Biochemist: How does a binder cover exposed leucines and a methionine when they are surrounded by charged side chains, most of them acidic? That is the problem at this site on a LuxR family transcriptional regulator from Pseudomonadota.

The target sequence is MDRKRELKQQYKDTPRLMGVYRVVNKTTGRSLVEVGRDVNARLNRHLTELRFGKHPNRQLQADWNLLGAEAFDFELIEALKPLDKPDYDPEEDLELLLAMTLERSEFDKERLYNR

The starting minibinder, 82 residues long, is SKPSSPATQAAIAEIEAVVEEIEAEIEATPGMTQDEKDELVRKARMKFFNAIREHAGSKPSSEVMDKYEEALRYLRRKIYSQ

Predicted complex (target, then binder):
């Protein structure tokens, strides 16, 4: 059996995790906090962009270049459980969850990379 | 001044029910560690989120959000004063 094909099938069968995630600078506590319909894909994209020096957030890229990858963590903060209905669109629920999550004190404006 | 909508009233009632549920958990769990207290606050926030979206939708009124903030502030005080 083709191991590569088997692994691709397992990935397709795994439900995508939706929610609020962060990229956090452990040295300062400063975070980029966003939502995603596929948190793992979003975090992998951030990691790739940072590694290649092409991240659209200039301050985050500058801190990454200065401090190195080991200074940063990539974390799920809160998972969004989709509502059980056809054609569920999570966008507005993700926005509400983000707004409520950003009320936590560690997400002061000065402690965010968000513009 | 307009009276609160049925959706707003339902969300507020559920927020109050969450407060009672979390209060019972506080009383059942004396001597929580700091990590356990932090987790209970996170649990409460998520229960409030689900109560709001299920009853008031994703764009709740300022009245619902004010009630949520008041409830969370009260619960945080009770949890961390233990």
């Amino acid at each position: 059996m083709d191991r590569k094909r088997e692994l691709k099938q397992q990935y397709k069968d795994t439900p995508r995790l939706m929610g609020v995630y962060r990229v956090v600078n452990k040295t300062t506590g400063r975070s980029l906090v966003e939502v995603g319909r596929d948190v793992n894909a979003r975090l992998n994209r951030h990691l790739t962009e940072l590694r290649f020096g092409k991240h659209p957030n200039r301050q985050l890229q500058a801190d990454w270049n200065l401090l190195g990858a080991e200074a940063f963590d990539f974390e799920l903060i809160e998972a969004l459980k989709p509502l059980d209905k056809p054609d569920y669109d999570p966008e507005e629920d993700l926005e509400l969850l983000l707004a409520m999550t950003l009320e936590r004190s560690e997400f002061d404006k000065e402690r965010l990379y968000n513009r | 001044s307009k009276p609160s909508s049925p959706a707003t009233q339902a969300a507020i009632a559920e927020i109050e029910a969450v407060v009672e549920e979390i209060e019972a958990e506080i009383e059942a769990t004396p001597g929580m560690t700091q990590d356990e207290k932090d987790e209970l606050v996170r649990k409460a926030r998520m229960k409030f989120f689900n109560a709001i979206r299920e009853h008031a939708g994703s764009k709740p009124s300022s009245e619902v959000m004010d009630k949520y903030e008041e409830a969370l502030r009260y619960l945080r005080r009770k949890i961390y004063s233990q």

Structural biologist: Every structure here is predicted, and each verdict on binding is computed from the modelled interface rather than measured. Each variant is compared with the parent sequence, meaning the best binder so far.

Biochemist: Does Glu69→Tyr undermine what the starting binder already does well?

Structural biologist: No, it is predicted to build on it. In binder helix 3, Glu69 sits near the like-charged target Glu103, whereas tyrosine hydrogen-bonds to that residue and rests against it. Binder Arg45 also loses contact with target Arg104. Less repulsion may explain the gain in this background. This variant becomes the parent sequence.

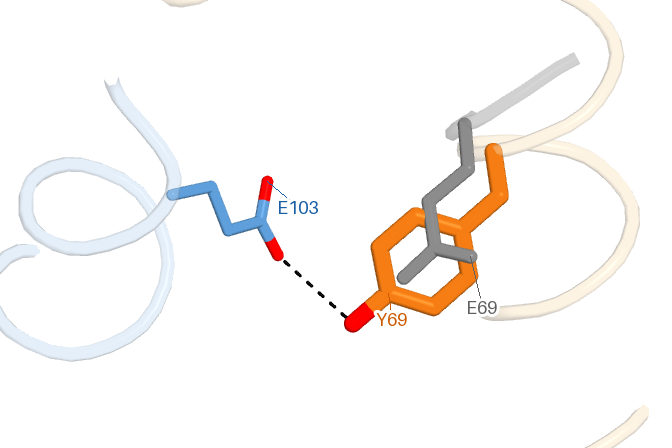
Glu69→Tyr beside target Glu103, with the old side chain gray, the new one orange and the target blue. Only one of the repeated predictions is pictured each time, with dashes for its possible hydrogen bonds; only those that persist from model to model count as bonds in the text.

Biochemist: Would you expect Arg42→Lys to loosen the binder's hold?

Structural biologist: Yes, the modelled hold loosens sharply. In helix 2, Arg42 forms a salt bridge with target Glu78, which lysine only touches. Binder Arg45 also leaves target Met100 for the like-charged Arg104, and binder Ser58 loses a hydrogen bond to target Asp93. Which change matters is unclear.

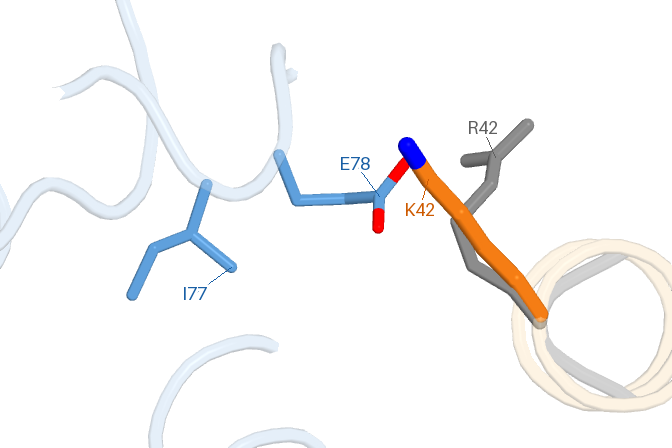
Arg42→Lys with target Ile77 and Glu78.

Biochemist: In short, what is the expected effect of Arg53→Phe?

Structural biologist: It is expected to diminish binding greatly. This helix 2 arginine pairs with target Asp93, hydrogen-bonds to target Tyr88 and the Lys81 backbone, and lies against target Leu83. Phenylalanine offers neither the charge nor the donors, a likely cause, though the variant cannot be placed reliably.

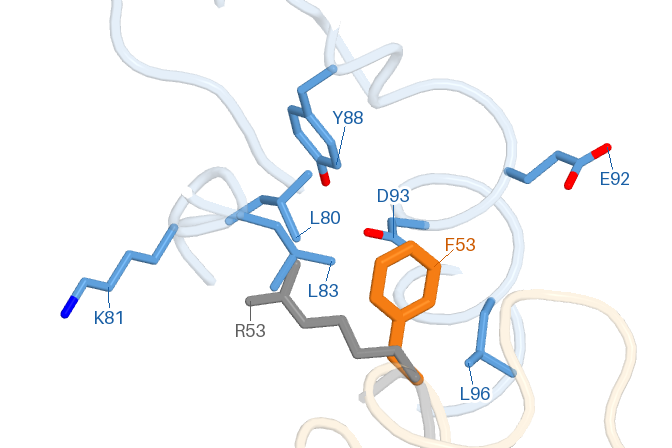
Arg53→Phe laid onto the parent pose, near target Lys81, Leu83, Tyr88 and Asp93.

Biochemist: Does Phe49→Met + Arg53→Leu undermine the interface?

Structural biologist: Yes, severely, in the prediction. Phe49 in helix 2 normally nestles among target Leu80, Leu96, Leu97 and Met100. Methionine lacks its ring, and leucine cannot reproduce the polar bonds of Arg53. No trustworthy binding arrangement emerges, and the two effects cannot be separated.

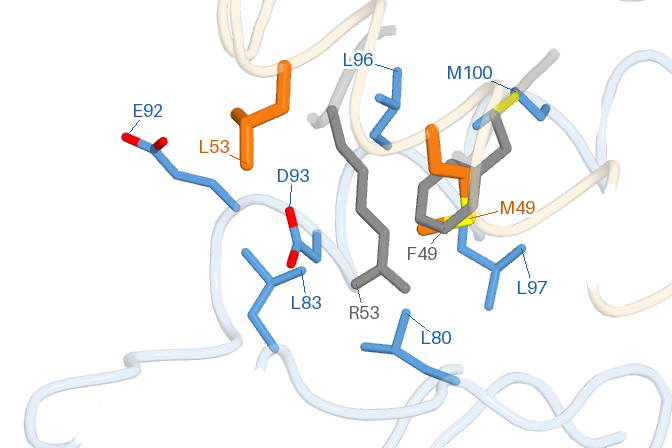
Phe49→Met + Arg53→Leu near target Leu80, Asp93, Leu96, Leu97 and Met100.

Biochemist: Would Arg45→Asn loosen the hold?

Structural biologist: No, it is predicted to tighten it. Arg45 in helix 2 leans on target Met100, while asparagine hydrogen-bonds to that residue's backbone. Binder Arg42, Ile52 and Met65 gain packing on target Arg104, Met100 and Leu96 respectively, although binder Phe49, Ser58 and Tyr68 give up some contacts. A short, neutral amide may let the surfaces settle together better. The mutation is carried forward.

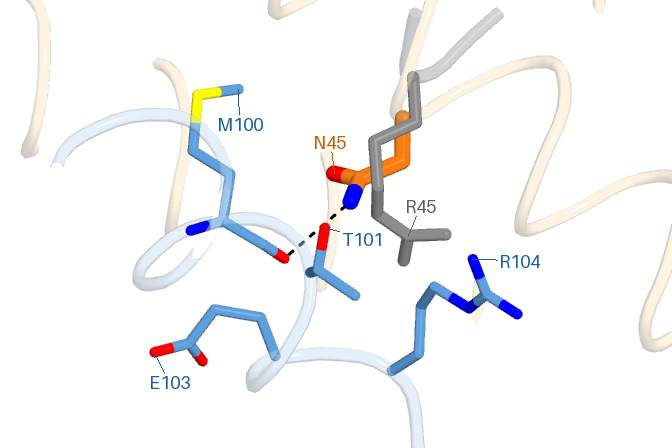
Arg45→Asn with target Met100, Thr101, Glu103 and Arg104.

Biochemist: What should Phe49→Leu + Tyr69→Asn do to binding?

Structural biologist: It is expected to diminish it greatly. Leu49 reaches the same hydrophobic target residues as phenylalanine, and Asn69 trades packing on target Glu103 for a bond to its backbone. Binder Arg42 loses its contacts, while Asn45 picks up target Glu78. Leucine may fill the patch less well, but neither mutation is isolated.

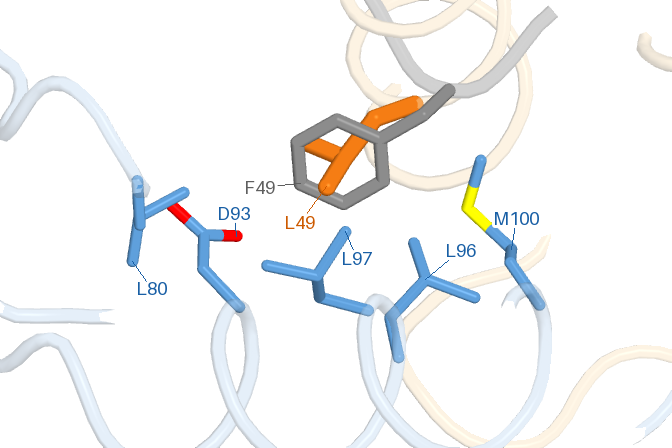
Phe49→Leu among target Leu80, Asp93, Leu96, Leu97 and Met100.

Biochemist: Does Arg42→Trp undermine what the parent sequence does well?

Structural biologist: Yes, predicted binding falls steeply. Tryptophan spreads across target Ile77, Glu78, Thr101 and Arg104, replacing the Glu78 salt bridge with a hydrogen bond. Binder Arg76 loses its bond to the target Glu103 backbone. Touching more of the target need not mean fitting it better.

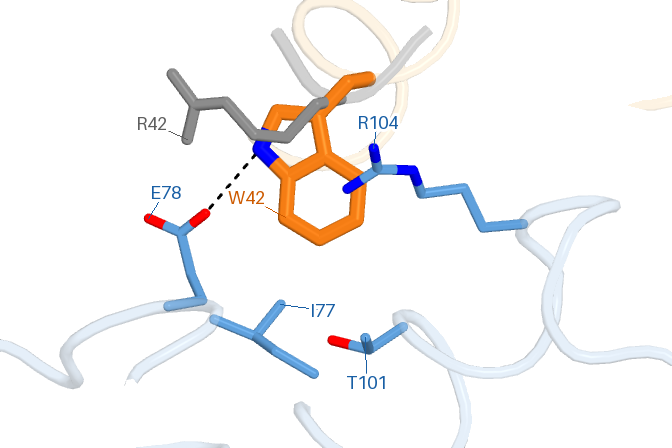
Arg42→Trp with target Ile77, Glu78, Thr101 and Arg104.

Biochemist: Would you expect Pro60→Ala to loosen the grip?

Structural biologist: No, the computed grip is about the same. This loop proline rests on target Leu96, whereas alanine makes no lasting contact. With other contacts shifting too, that packing appears dispensable. The parent sequence keeps proline.

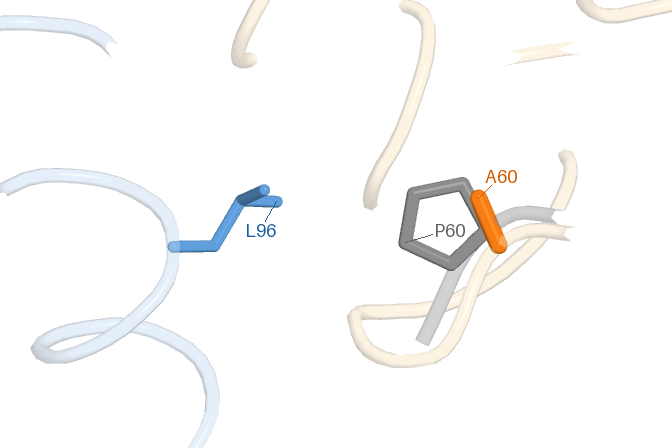
Pro60→Ala beside target Leu96.

Biochemist: Briefly, what is the expected effect of Arg42→Gly?

Structural biologist: Essentially none is expected. Glycine gives up the salt bridge and only grazes target Glu78 and Arg104. The bridge therefore seems optional, and its loss alone cannot explain the lysine and tryptophan results. Arginine stays.

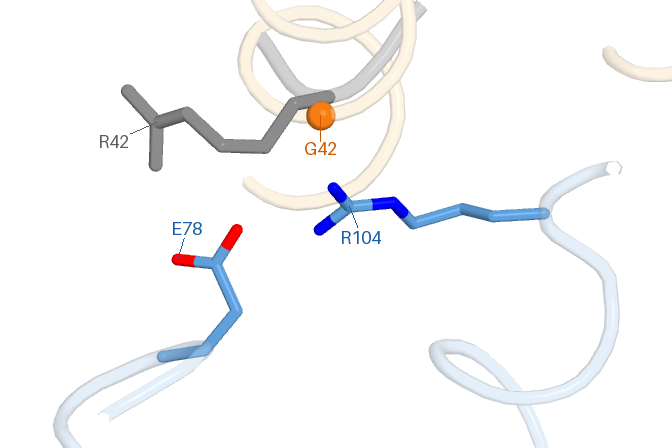
Arg42→Gly with target Glu78 and Arg104.

Biochemist: Does Arg42→Tyr undermine binding?

Structural biologist: Yes, heavily, according to the model. Tyrosine touches and hydrogen-bonds to target Glu78, without arginine's salt bridge or its contact with target Arg104. Perhaps an ill-fitting side chain costs more here than having none, but the contacts do not settle it.

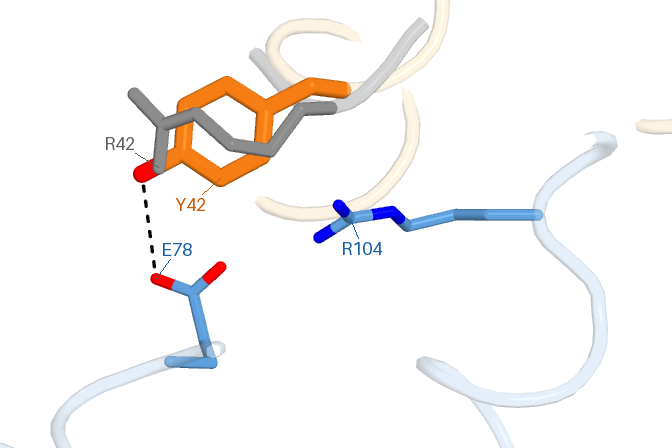
Arg42→Tyr with target Glu78 and Arg104.

Biochemist: Would Arg53→Asp loosen the hold?

Structural biologist: Yes, the predicted hold is far looser, with no dependable pose. A short, negative side chain replaces the one that pairs with target Asp93 and reaches the target Lys81 backbone, plausibly turning attraction into repulsion.

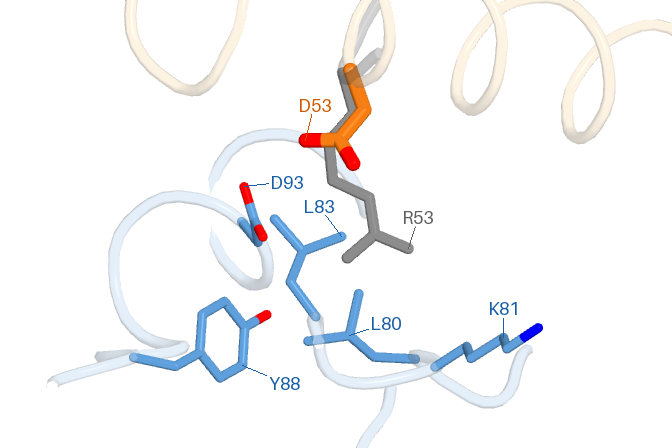
Arg53→Asp laid onto the parent pose, near target Lys81, Leu83, Tyr88 and Asp93.

Biochemist: What effect is expected from Ile52→Val + Tyr69→Glu?

Structural biologist: Predicted binding hardly changes. In helix 2, Ile52 lies against target Met100, which the shorter valine scarcely reaches. Glu69 touches target Glu103 despite their like charges, and binder Met65 gains contact with target Met100. The earlier advantage of tyrosine may thus depend on its surroundings, though the paired mutation clouds the comparison. Neither is kept.

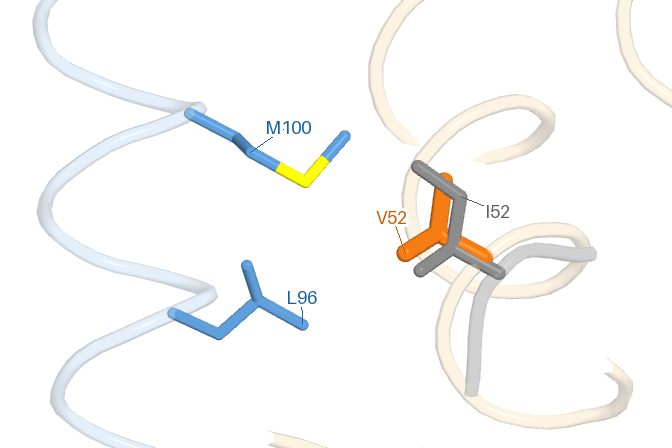
Ile52→Val with target Leu96 and Met100.

Biochemist: Does Asp38→Lys + Arg76→Glu undermine the parent sequence's strengths?

Structural biologist: No, it is predicted to build on them. Asp38 in helix 2 sits near the like-charged target Glu106, and lysine removes that mismatch while making little contact. In helix 3, Arg76 bonds to the target Glu103 backbone and touches target Ser105. Glu76 instead lies against target Arg104 and Ser105, hydrogen-bonding to the serine's side chain and backbone. Either mutation could be responsible, and both enter the parent sequence.

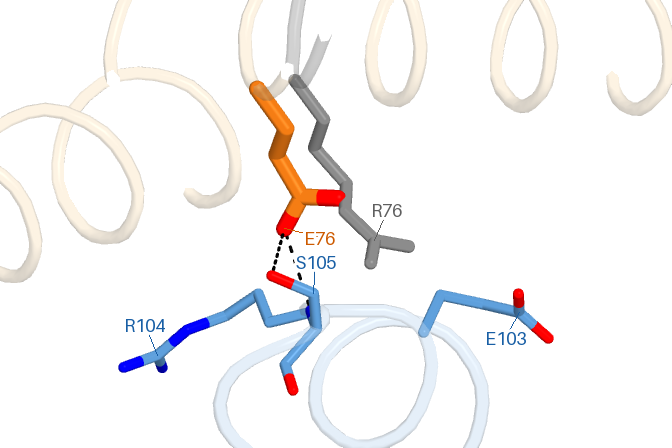
Arg76→Glu with target Glu103, Arg104 and Ser105.

Biochemist: Would you expect Arg53→Glu + Glu76→Asp to loosen the hold?

Structural biologist: Yes, the model loosens it drastically and cannot place the binder with confidence. Glu53 reverses the charge facing target Asp93, and Asp76 shortens the side chain that bonds to target Ser105. This pair alone cannot apportion the loss.

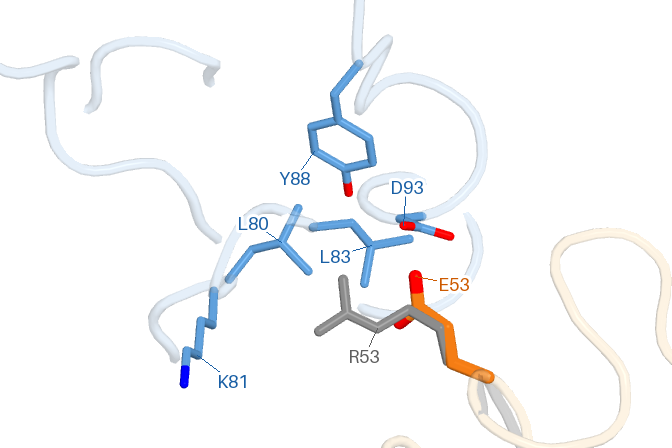
Arg53→Glu laid onto the parent pose, near target Lys81, Leu83, Tyr88 and Asp93.

Biochemist: And the expected effect of Arg53→Glu alone?

Structural biologist: It is expected to diminish binding greatly, again without a reliable pose, so the loss does not require Asp76. Like the other replacements at this position, glutamate cannot supply arginine's positive charge or donate its hydrogen bonds, probably their shared weakness.

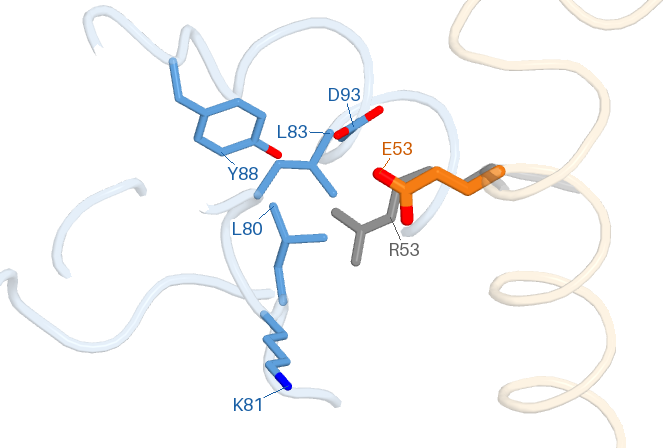
Arg53→Glu alone, laid onto the parent pose near target Leu80, Lys81, Leu83, Tyr88 and Asp93.

Biochemist: Does Tyr69→Ile undermine the interface?

Structural biologist: No, it keeps pace in the prediction. Isoleucine rests against target Glu103, as tyrosine does in this parent sequence, suggesting that neither ring nor hydroxyl is needed. Tyrosine is retained.

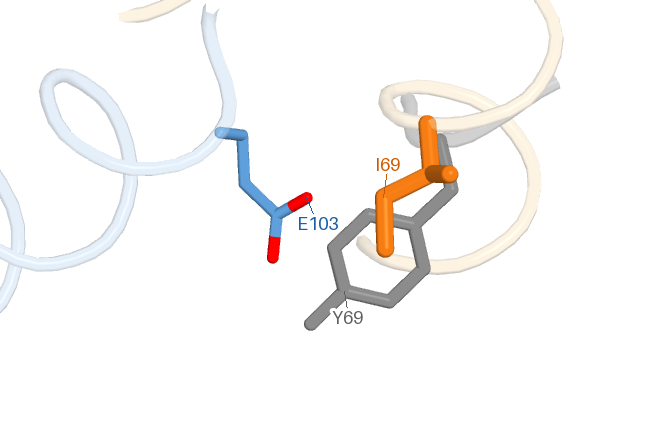
Tyr69→Ile beside target Glu103.

Biochemist: Would Ser58→Gly loosen the grip?

Structural biologist: No, the modelled grip is much the same. This loop serine hydrogen-bonds to target Glu92 and touches target Asp93, while glycine merely brushes them. Water may substitute readily for such a bond. Serine stays.

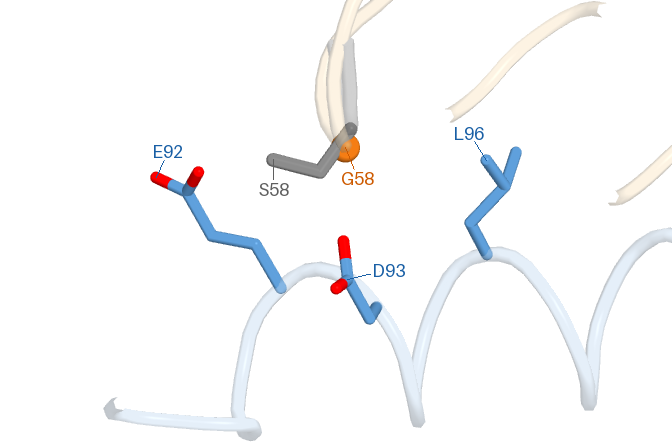
Ser58→Gly with target Glu92, Asp93 and Leu96.

Biochemist: What is the short answer for Phe48→Thr?

Structural biologist: No appreciable effect is expected. Both side chains at this helix 2 position only skim target Met100, so the ring apparently adds little to the interface. The parent sequence is unchanged.

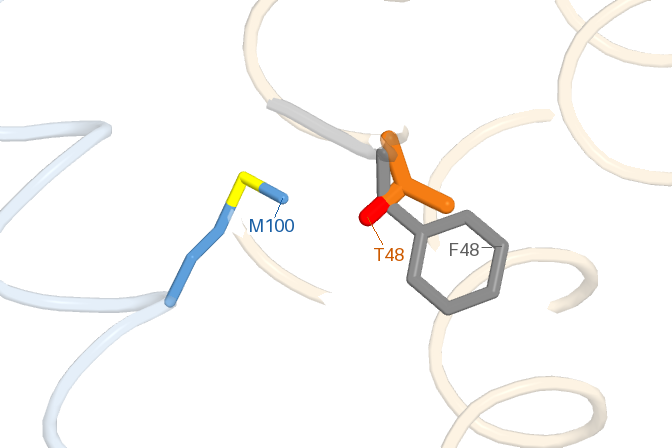
Phe48→Thr beside target Met100.

Biochemist: Does Arg73→Lys undermine binding?

Structural biologist: No, it is predicted to keep pace. Arg73 in helix 3 makes a salt bridge with target Glu103 and bonds to its backbone, whereas lysine finds no persistent partner. Those bonds seem to bring little net benefit. The mutation is not adopted.

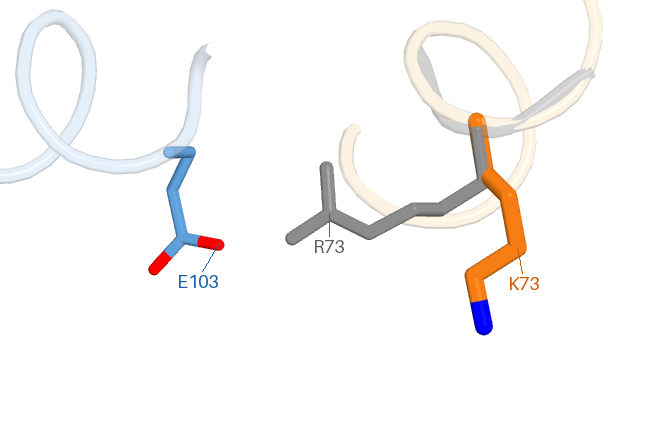
Arg73→Lys beside target Glu103.

Biochemist: Which design ranks best overall?

Structural biologist: The one carrying Asp38→Lys + Arg45→Asn + Glu69→Tyr + Arg76→Glu. Its interface is modelled confidently, and it is predicted to bind far better than the starting binder.

Its sequence is SKPSSPATQAAIAEIEAVVEEIEAEIEATPGMTQDEKKELVRKANMKFFNAIREHAGSKPSSEVMDKYYEALRYLERKIYSQ

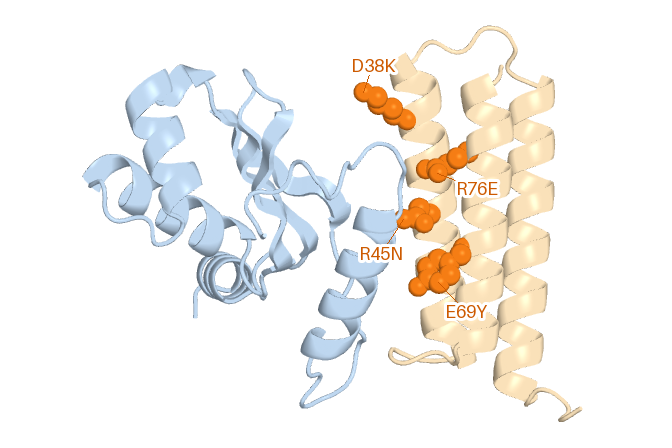
The whole final complex, with the target pale blue, the binder pale orange and side chains that differ from the start as orange spheres.

Biochemist: So what does this target want from a binder?

Structural biologist: The predictions most clearly favor arginine at binder position 53, joining target Asp93, Tyr88 and the Lys81 backbone. Beside it, binder Phe49 covers the target's leucines and Met100, supported by binder Met46, Ile52, Met65 and Tyr68. Keeping that ring is prudent, although its replacements appear only in double mutations.

Around this core, they favor a small amide at binder position 45 for the target Met100 backbone, and an uncharged packing residue, tyrosine or isoleucine, at 69, though that preference may depend on context. They also favor binder Lys38 and Glu76 together, facing the target loop from Arg104 to Glu106. Binder positions 48, 58, 60 and 73 tolerate the substitutions examined.

The choices to avoid, on these predictions, are acidic or hydrophobic residues at 53, and lysine, tryptophan or tyrosine at 42, where arginine and glycine serve about equally well.